# A nanobody against a Pseudomonas response regulator receiver protein

The starting design was a 118-residue nanobody, modelled against a helical face and neighbouring loops of a Pseudomonas response regulator receiver protein.

Target: MPIISVSSTEEPVSGSVVIVEDDPLMHRLIVEIFTDLGADSIGFFSADEALMHLLQSKIPCALLITDSTLPGQLYGKELAMMVHQRWPSTPIIVTTGYGTEVSRDLPAGVAFLQKPWSLDQLVQTARHMLKNGH

Starting nanobody: QVQLQESGGGLVQAGGSLRLSCAASAALSDLEAVGWYRQAPGKERAAAAAASSSGYTYAADSVKGRFTISRDNAKNTVYLQMNSLKPEDTAVYYCAAVDRYTGKAAYWGQGTQVTVSS

Structure prediction before any mutation:
């Protein structure tokens, strides 16, 4: 029988992972998870702050993870589409929070996680996209 | 609506141990994560430790190896075991929870005081 818990340590996640999450508890958990998996994890509490970071960076991030609803002037879904337009090869995960049905006509490299979501599901999606995001 | 109530705070000498409890009015399976924040005098509230329903954990560098978070689903209670306590651990400790279905922290306890004397 396979031992499922072993899969969480099989491959490191390398590169810069930008995480946008306004809930402080989930923010710390997600940043810690990806740091423990090997990423250079960078967390922001708003899409506005994350966008400023991404625009100032000389190298695009390896993965963007954003909640769809965030405080400030910019929502996470808007951030995701701006990042996709600017850096089409950057994989993006948008976690949906408000029960909104997500269209299946999404560009390659953009995934939505629908409620109820789990941190296991987030990690598995990220690993999948990083393996397939050449 | 989830209510959280902390207990187990108090006065303890440095090197000692305390166990904080956070009783939830809802099933723990409906909470994506439960965590403990602390606010020391003159400082901002900061996350000390947290656990997700999936088993992922976070601990601040200042408490790694000393604080352990655990869950008892039958009692709808989350525990923070605090060992090797130091005077800098003196703070009000708050339990907080993230609703699995909204994905937002909506619930906070009222806090319990922990005082570590040297």
């Amino acid at each position: 029988m396979p031992i499922i818990s072993v899969s969480s340590t099989e491959e490191p996640v390398s590169g810069s992972v930008v995480i946008v999450e306004d809930d402080p508890l989930m923010h710390r958990l997600i940043v810690e998870i990806f740091t423990d998996l090997g990423a250079d994890s960078i967390g922001f509490f708003s899409a506005d702050e994350a966008l400023m970071h991404l625009l100032q960076s000389k190298i695009p991030c390896a993965l963007l993870i954003t909640d769809s609803t965030l405080p400030g002037q910019l929502y996470g879904k808007e951030l995701a589409m701006m990042v996709h337009q600017r850096w089409p090869s950057t994989p993006i995960i948008v976690t949906t929070g408000y029960g909104t049905e997500v269209s299946r006509d999404l560009p390659a490299g953009v995934a939505f996680l629908q409620k109820p979501w789990s941190l296991d599901q987030l990690v598995q999606t990220a690993r999948h996209m990083l393996k397939n995001g050449h | 609506q989830v209510q959280l109530q902390e207990s187990g705070g108090g006065l303890v000498q440095a090197g000692g141990s305390l166990r904080l409890s956070c009783a939830a009015s809802a099933a723990l399976s409906d909470l994506e994560a439960v965590g403990w924040y602390r606010q020391a005098p003159g400082k901002e509230r900061a996350a000390a430790a947290a656990a997700s329903s999936s088993g992922y954990t976070y601990a601040a560098d200042s408490v790694k190896g000393r604080f352990t978070i655990s869950r008892d689903n039958a009692k709808n209670t989350v525990y923070l075991q605090m060992n090797s306590l130091k005077p800098e651990d003196t703070a009000v400790y708050y339990c907080a929870a993230v609703d699995r279905y909204t994905g937002k922290a909506a619930y906070w306890g009222q806090g319990t005081q922990v005082t570590v004397s040297s």

The nanobody's framework and CDR2 covered a hydrophobic patch around target Leu25 and Leu29, while CDR3 placed Lys104 among target Glu21, Asp22 and Asp67. All structures and binding outcomes here were computed, not measured.

Numbering is sequential along each chain, rather than by an antibody scheme. Mutations were always in the nanobody, and each variant was built on and compared with the reference, the best design up to that point.

## 1. Gly35Glu + Thr57Pro + Gly103Ala

Gly35 lay near target Leu25, Thr57 near target Leu29 and Glu32, and Gly103 near target Asp23 and Lys115, all with little contact. The mutations were predicted to strongly disfavor complex formation. No reliable pose emerged. Burying a charge beside a leucine or stiffening the backbone with proline could have been responsible.

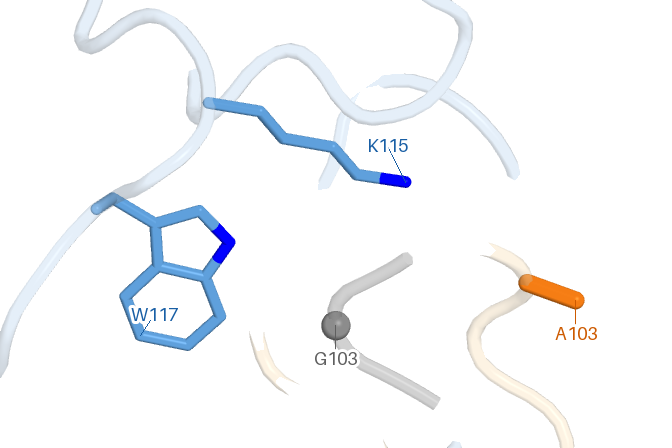
Gly103Ala overlaid on the earlier pose near target Lys115 and Trp117, with the old side chain gray, the new one orange and target residues blue. Dashes in these pictures mark polar contacts in a single prediction; only those that persist from model to model count as bonds in the text.

## 2. Glu32Phe + Ala105Ser

Nanobody Glu32 rested against target Met26, and the backbone of Ala105 hydrogen-bonded to target Asp23. The pair made for a better predicted binder and became the reference.

Phe32 extended across target Met26, Trp117, Ser118 and Leu119, while Ser105 added a hydrogen bond to target Asp23. In the framework, Ala47 gained contact with target Pro24, and Tyr37 lost its hydrogen bond to the target Leu25 backbone. Both fuller hydrophobic coverage and the added polar bond plausibly helped.

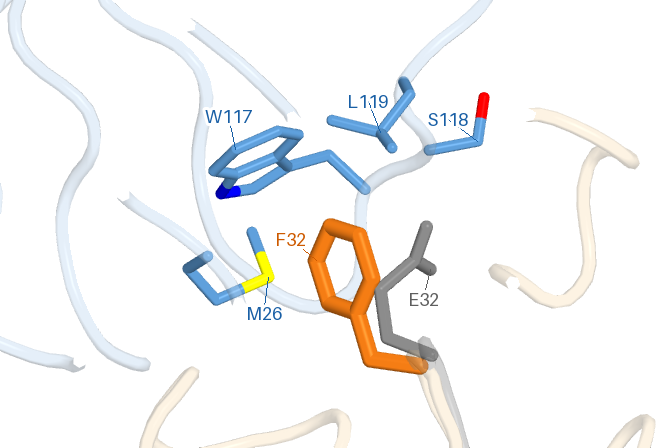
Glu32Phe beside target Met26, Trp117, Ser118 and Leu119.

## 3. Phe32Val + Ser54Thr + Thr57Glu

Phe32 covered the target's Met26 and Trp117 patch, Ser54 skimmed target Ser118 to Asp120, and Thr57 skimmed target Leu29 and Glu32. Placed in the reference, the mutations shifted predicted binding very unfavorably. The complex could not be modelled with confidence. Valine may have underfilled the patch, and Glu57 may have repelled target Glu32.

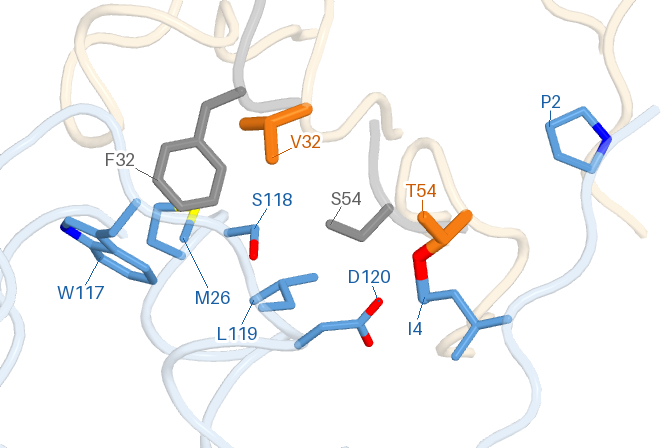
Phe32Val and Ser54Thr near target Met26, Trp117, Leu119 and Asp120.

## 4. Phe32Glu + Ser54Gly + Thr57Ile

The same positions changed, with Phe32 again giving substantial contact and Ser54 and Thr57 very little. Predicted binding was about the same as for the reference, which was retained.

The restored glutamate kept only target Met26, and Gly54 remained peripheral. Ile57, however, reached target Ile3, and Tyr58 met target Glu32, perhaps offsetting the missing ring.

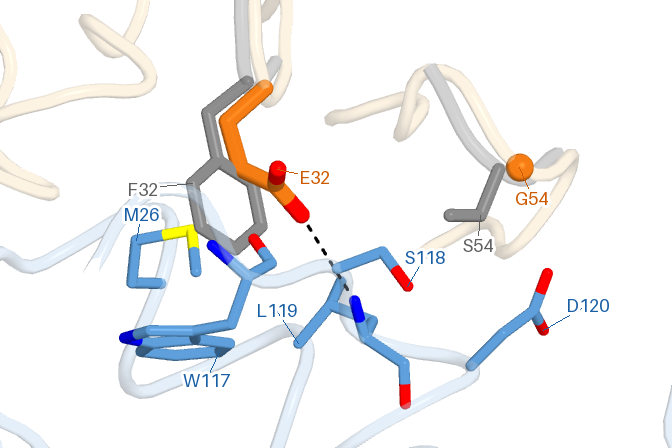
Phe32Glu and Ser54Gly near target Met26, Trp117, Leu119 and Asp120.

## 5. Leu28Ile + Tyr58Phe

Leu28 had no consistent target contact, while Tyr58 lay against target Arg28 and Leu29. The outcome was a large predicted loss of binding, with no dependable pose. The contacts did not explain it, although branching at position 28 might have disturbed CDR1.

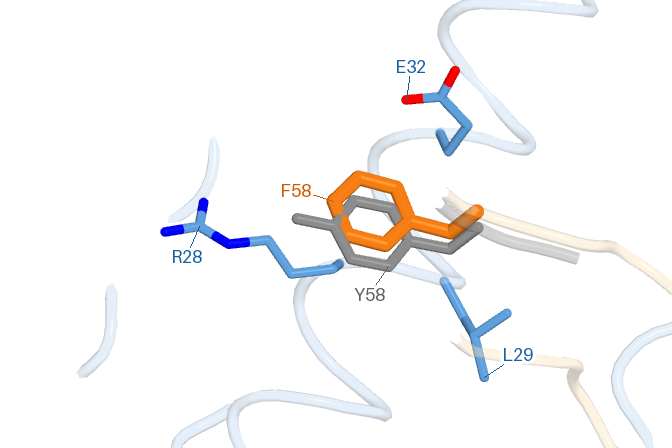
Tyr58Phe overlaid on the earlier pose near target Arg28, Leu29 and Glu32.

## 6. Tyr56Arg + Ala96Leu

Tyr56 nestled against target Ile33, Leu119 and Asp120, hydrogen-bonding to the aspartate, and Ala96 grazed target Leu25. Swapped into the reference, the mutations severely impaired predicted binding. Placement became uncertain. Arginine can pair with aspartate but probably replaced the ring poorly, and Leu96 may have caused crowding.

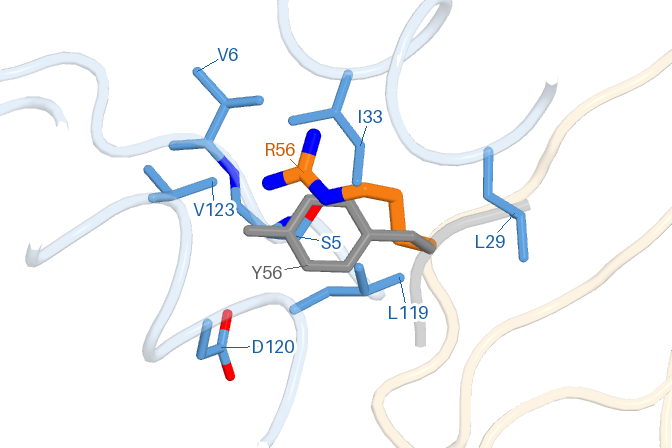
Tyr56Arg overlaid on the earlier pose near target Ile33, Leu119 and Asp120.

## 7. Ser52Thr + Tyr56Ile + Gly103Tyr

Ser52 lightly contacted target Leu29 and Leu119, Tyr56 bonded to target Asp120, and Gly103 hovered near target Glu21, Asp23, Met26 and Lys115. Relative to the reference, this variant seemed to strongly disfavor the modelled complex.

Thr52 met target Leu29, which Ala50 lost. Tyr103 reached target Met26, Gly97 and Trp117, hydrogen-bonding to the tryptophan's backbone. Ile56 touched target Ile4 and Leu119 but gave up Ile33 and Asp120, losses that may have outweighed the additions.

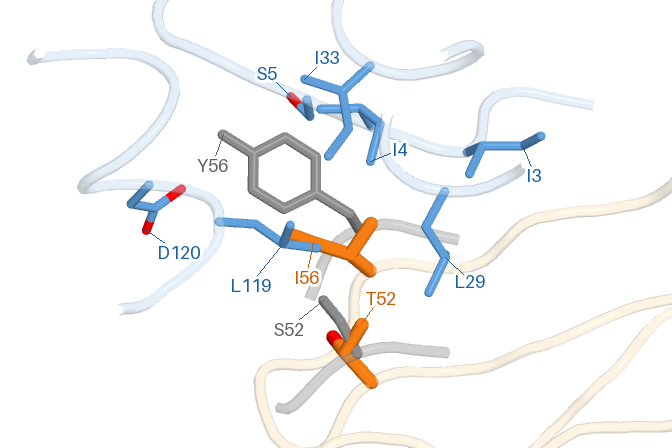
Tyr56Ile and Ser52Thr near target Ile4, Leu29, Ile33, Leu119 and Asp120.

## 8. Phe32Leu + Tyr56Leu

Both rings contacted target Leu119, with Phe32 also on target Met26 and Trp117 and Tyr56 on target Ile33 and Asp120. The leucines made for a much worse predicted binder, lacking a credible pose. Hydrophobicity alone apparently could not replace the flat rings and the tyrosine's hydroxyl.

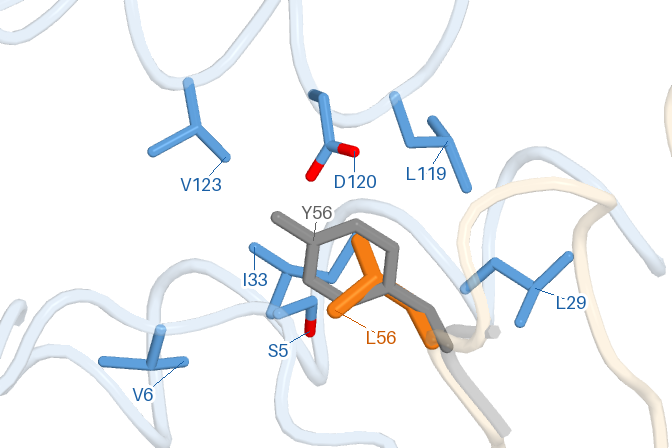
Tyr56Leu overlaid on the earlier pose near target Ile33, Leu119 and Asp120.

## 9. Tyr56Phe + Ser105Arg

Tyr56 hydrogen-bonded to target Asp120, and Ser105 to target Asp23. Replacing them shifted predicted binding sharply for the worse.

The nanobody adopted a different pose, with Phe56 against target Arg28 and Arg105 making no lasting contact. Removing both hydroxyls may have released the original orientation.

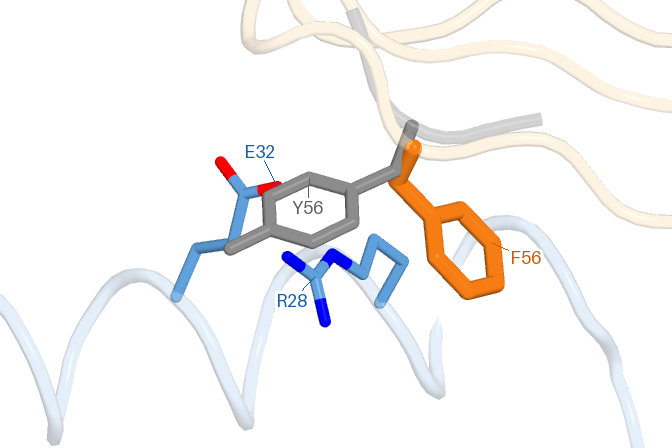
Tyr56Phe near target Arg28 and Glu32, with the old binder overlaid on the new pose.

## 10. Tyr56Phe + Gly103Ala + Lys104Ser

Tyr56 held target Asp120, Gly103 made only glancing contacts, and Lys104 formed salt bridges with target Glu21, Asp22 and Asp67. With these mutations, predicted binding was far weaker than for the reference.

The pose changed. Phe56 moved to target Arg28, Ala103 stayed marginal, and Ser104 lay along target Lys115 to Trp117, bonding to the tryptophan's backbone. These contacts probably could not replace the salt bridges and the tyrosine's bond.

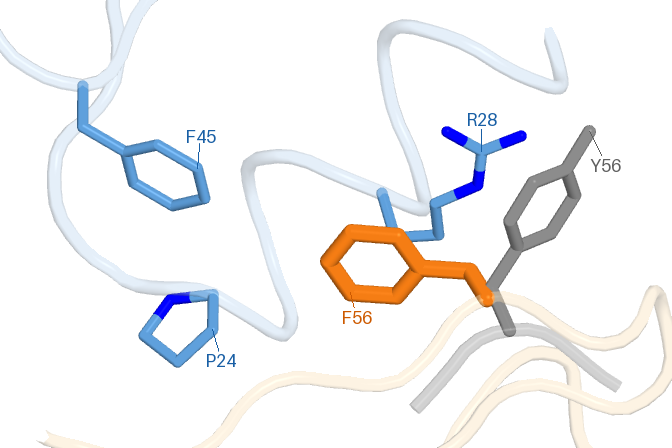
Tyr56Phe near target Pro24, Arg28 and Phe45, with the old binder overlaid on the new pose.

## 11. Tyr58Phe + Val98Gly

Tyr58 rested on target Arg28 and Leu29, and Val98 on target Leu25 and Met26. The outcome was a predicted loss of binding.

Phe58 kept those partners and added target Leu25 and Glu32, whereas Gly98 lost contact. A gap over the hydrophobic patch was the likelier cause.

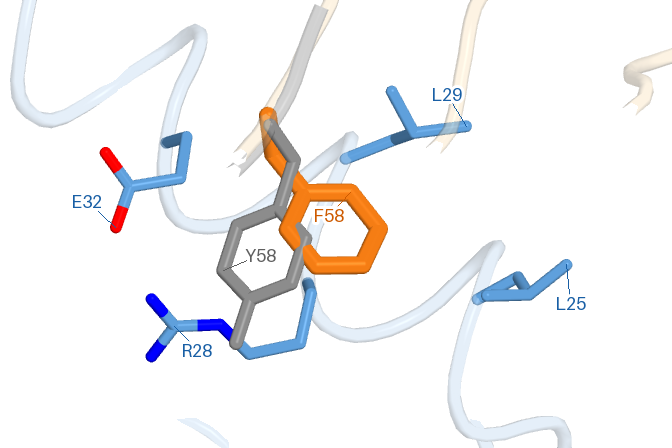
Tyr58Phe beside target Leu25, Arg28, Leu29 and Glu32.

## 12. Ser54Arg + Tyr101Arg

Ser54 sat loosely beside target Ser118 to Asp120, and Tyr101 leaned on target Pro116. Swapping in the arginines greatly impaired predicted binding, and no trustworthy pose remained. Arg54 may have been too bulky, or Arg101 repelled by target Lys115.

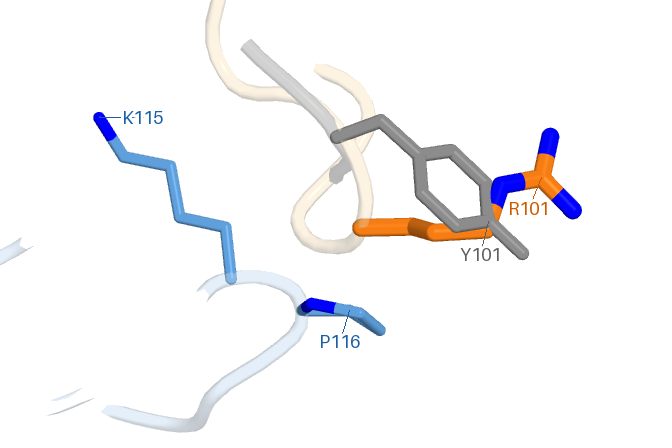
Tyr101Arg overlaid on the earlier pose near target Lys115 and Pro116.

## 13. Tyr58Glu + Thr102Ile

Tyr58 covered target Arg28 and Leu29, while Thr102 brushed target Lys115. The mutations were predicted to strongly disfavor complex formation, leaving the pose unresolved. Glu58 would have removed a ring from the leucine and brought negative charge near target Glu32, a plausible penalty.

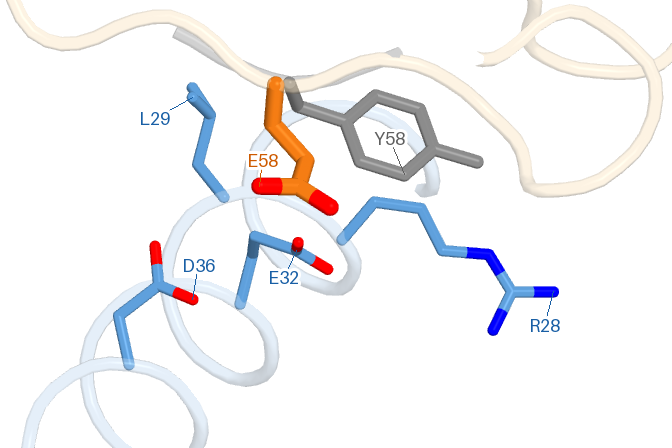
Tyr58Glu overlaid on the earlier pose near target Arg28, Leu29, Glu32 and Asp36.

## 14. Phe32Ile + Lys104Ile

Phe32 occupied the target's Met26 and Trp117 patch, and Lys104 its acidic cluster. The isoleucines made for a far worse predicted binder, with no convincing placement. Ile104 could not balance the carboxylates, which probably compounded any cost of losing the ring.

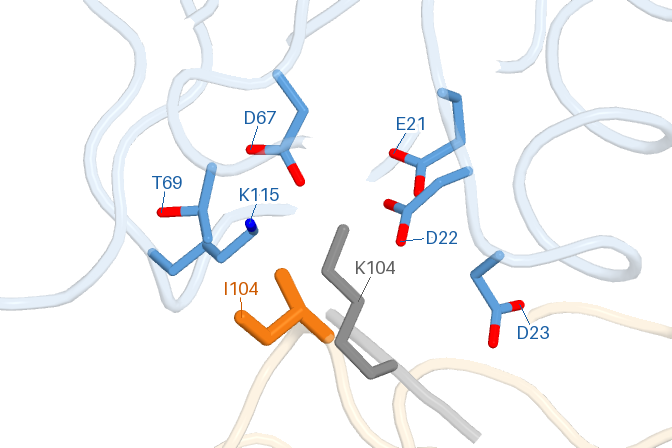
Lys104Ile overlaid on the earlier pose near target Glu21, Asp22 and Asp67.

## 15. Gly35Val + Tyr56Asp

Gly35 lay just beside target Leu25, and Tyr56 spanned target Ile33, Leu119 and Asp120. The mutations shifted predicted binding very unfavorably, and modelling gave no settled complex. Asp56 likely repelled target Asp120, while Val35 may have lacked room.

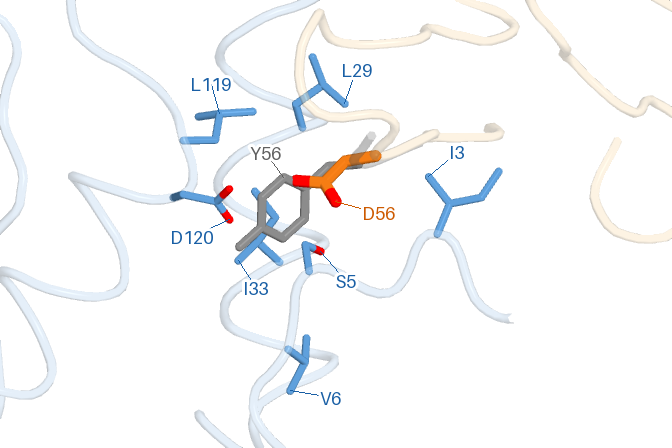
Tyr56Asp overlaid on the earlier pose near target Ile33, Leu119 and Asp120.

## 16. Ser52Ala + Tyr58Phe + Tyr101Asp

Ser52 skimmed target Leu29 and Leu119, Tyr58 contacted target Arg28 and Leu29, and Tyr101 lay on target Pro116. Predicted binding was stronger with these mutations, and the variant became the reference.

Ala52 remained marginal, Phe58 added target Leu25 and Glu32, and Asp101 sat loosely near target Tyr98 and Lys115. Framework Asp61 gained a salt bridge with target Arg28, though it also approached target Glu32, and Lys64 neared the like-charged target Arg28. Broader packing and the salt bridge may have helped. Phe58 had also appeared in the weaker variants 5 and 11, so its accompanying mutations evidently mattered.

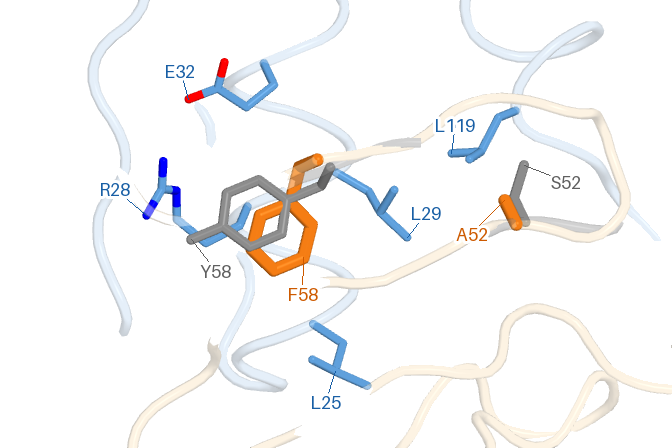
Tyr58Phe and Ser52Ala near target Leu25, Arg28, Leu29, Glu32 and Leu119.

## 17. Ser54Gly + Gly103His

Ser54 made faint contact with target Leu119 and Asp120, as did Gly103 with target Glu21, Asp23 and Met26. The outcome was a predicted gain in binding, and both mutations entered the reference.

Gly54 had no regular partner, and Phe32 lost target Ser118. His103 fitted against target Met26, Lys115, Pro116 and Trp117, hydrogen-bonding to the tryptophan's backbone. Filling this space plausibly helped, though it was not tested alone. Tyr103 had made a similar bond in the much weaker variant 7, which lacked Tyr56.

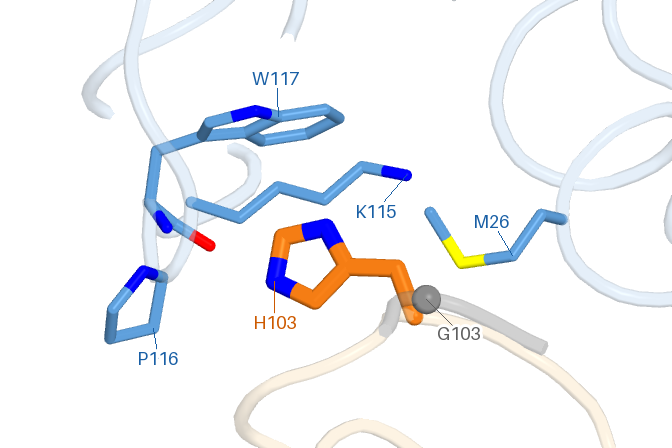
Gly103His beside target Met26, Lys115, Pro116 and Trp117.

## 18. Tyr56Phe + Ser105Trp

Tyr56 and Ser105 still hydrogen-bonded to target Asp120 and Asp23, respectively. Swapped into the reference, the mutations severely impaired predicted binding. No well-defined pose survived, perhaps because both hydroxyls were gone and tryptophan crowded the aspartate.

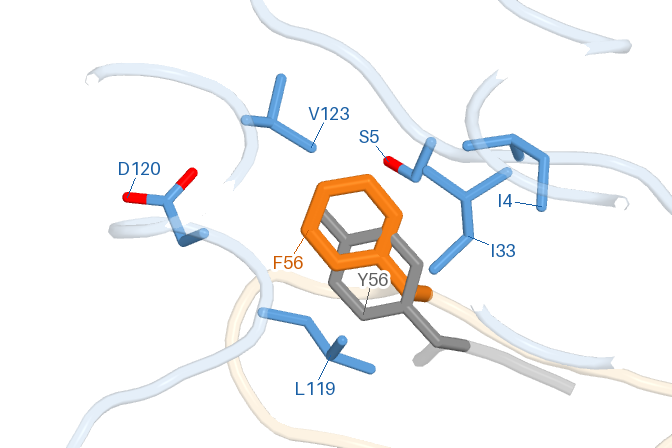
Tyr56Phe near target Ile33, Leu119, Asp120 and Val123.

## The resulting design and the target's preferences

Variant 17 was the best overall, with a confidently modelled interface and far better predicted binding than the start. It carried Glu32Phe + Ser52Ala + Ser54Gly + Tyr58Phe + Tyr101Asp + Gly103His + Ala105Ser.

Final nanobody: QVQLQESGGGLVQAGGSLRLSCAASAALSDLFAVGWYRQAPGKERAAAAAAASGGYTFAADSVKGRFTISRDNAKNTVYLQMNSLKPEDTAVYYCAAVDRDTHKSAYWGQGTQVTVSS

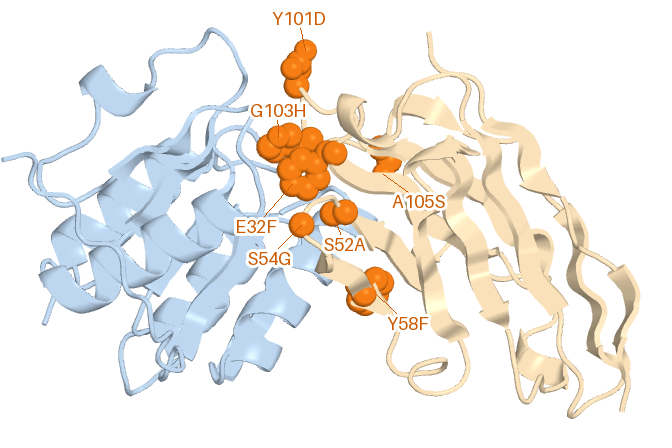
The whole final complex, with the target pale blue, the binder pale orange and side chains that differ from the start as orange spheres.

Because mutations always came in groups, individual preferences remained inferences. The predictions favored keeping nanobody Tyr56, with its ring against target Ile33 and Leu119 and its hydroxyl at Asp120, and Lys104 in the target's acidic cluster. Every variant replacing either was predicted to bind far worse.

They also favored covering target Leu25, Met26 and Leu29 with the nanobody's Tyr37, Ala50, Phe58 and Val98. Phe32 and His103 suited the surface around target Met26 and Trp117, although glutamate at nanobody position 32 was tolerated in one combination. Small Ser105 suited target Asp23.

The predictions argued against aliphatic replacements for Phe32, acidic side chains at nanobody positions 56 and 58, enlarging Gly35, removing the Val98 side chain, and bulky residues at position 105.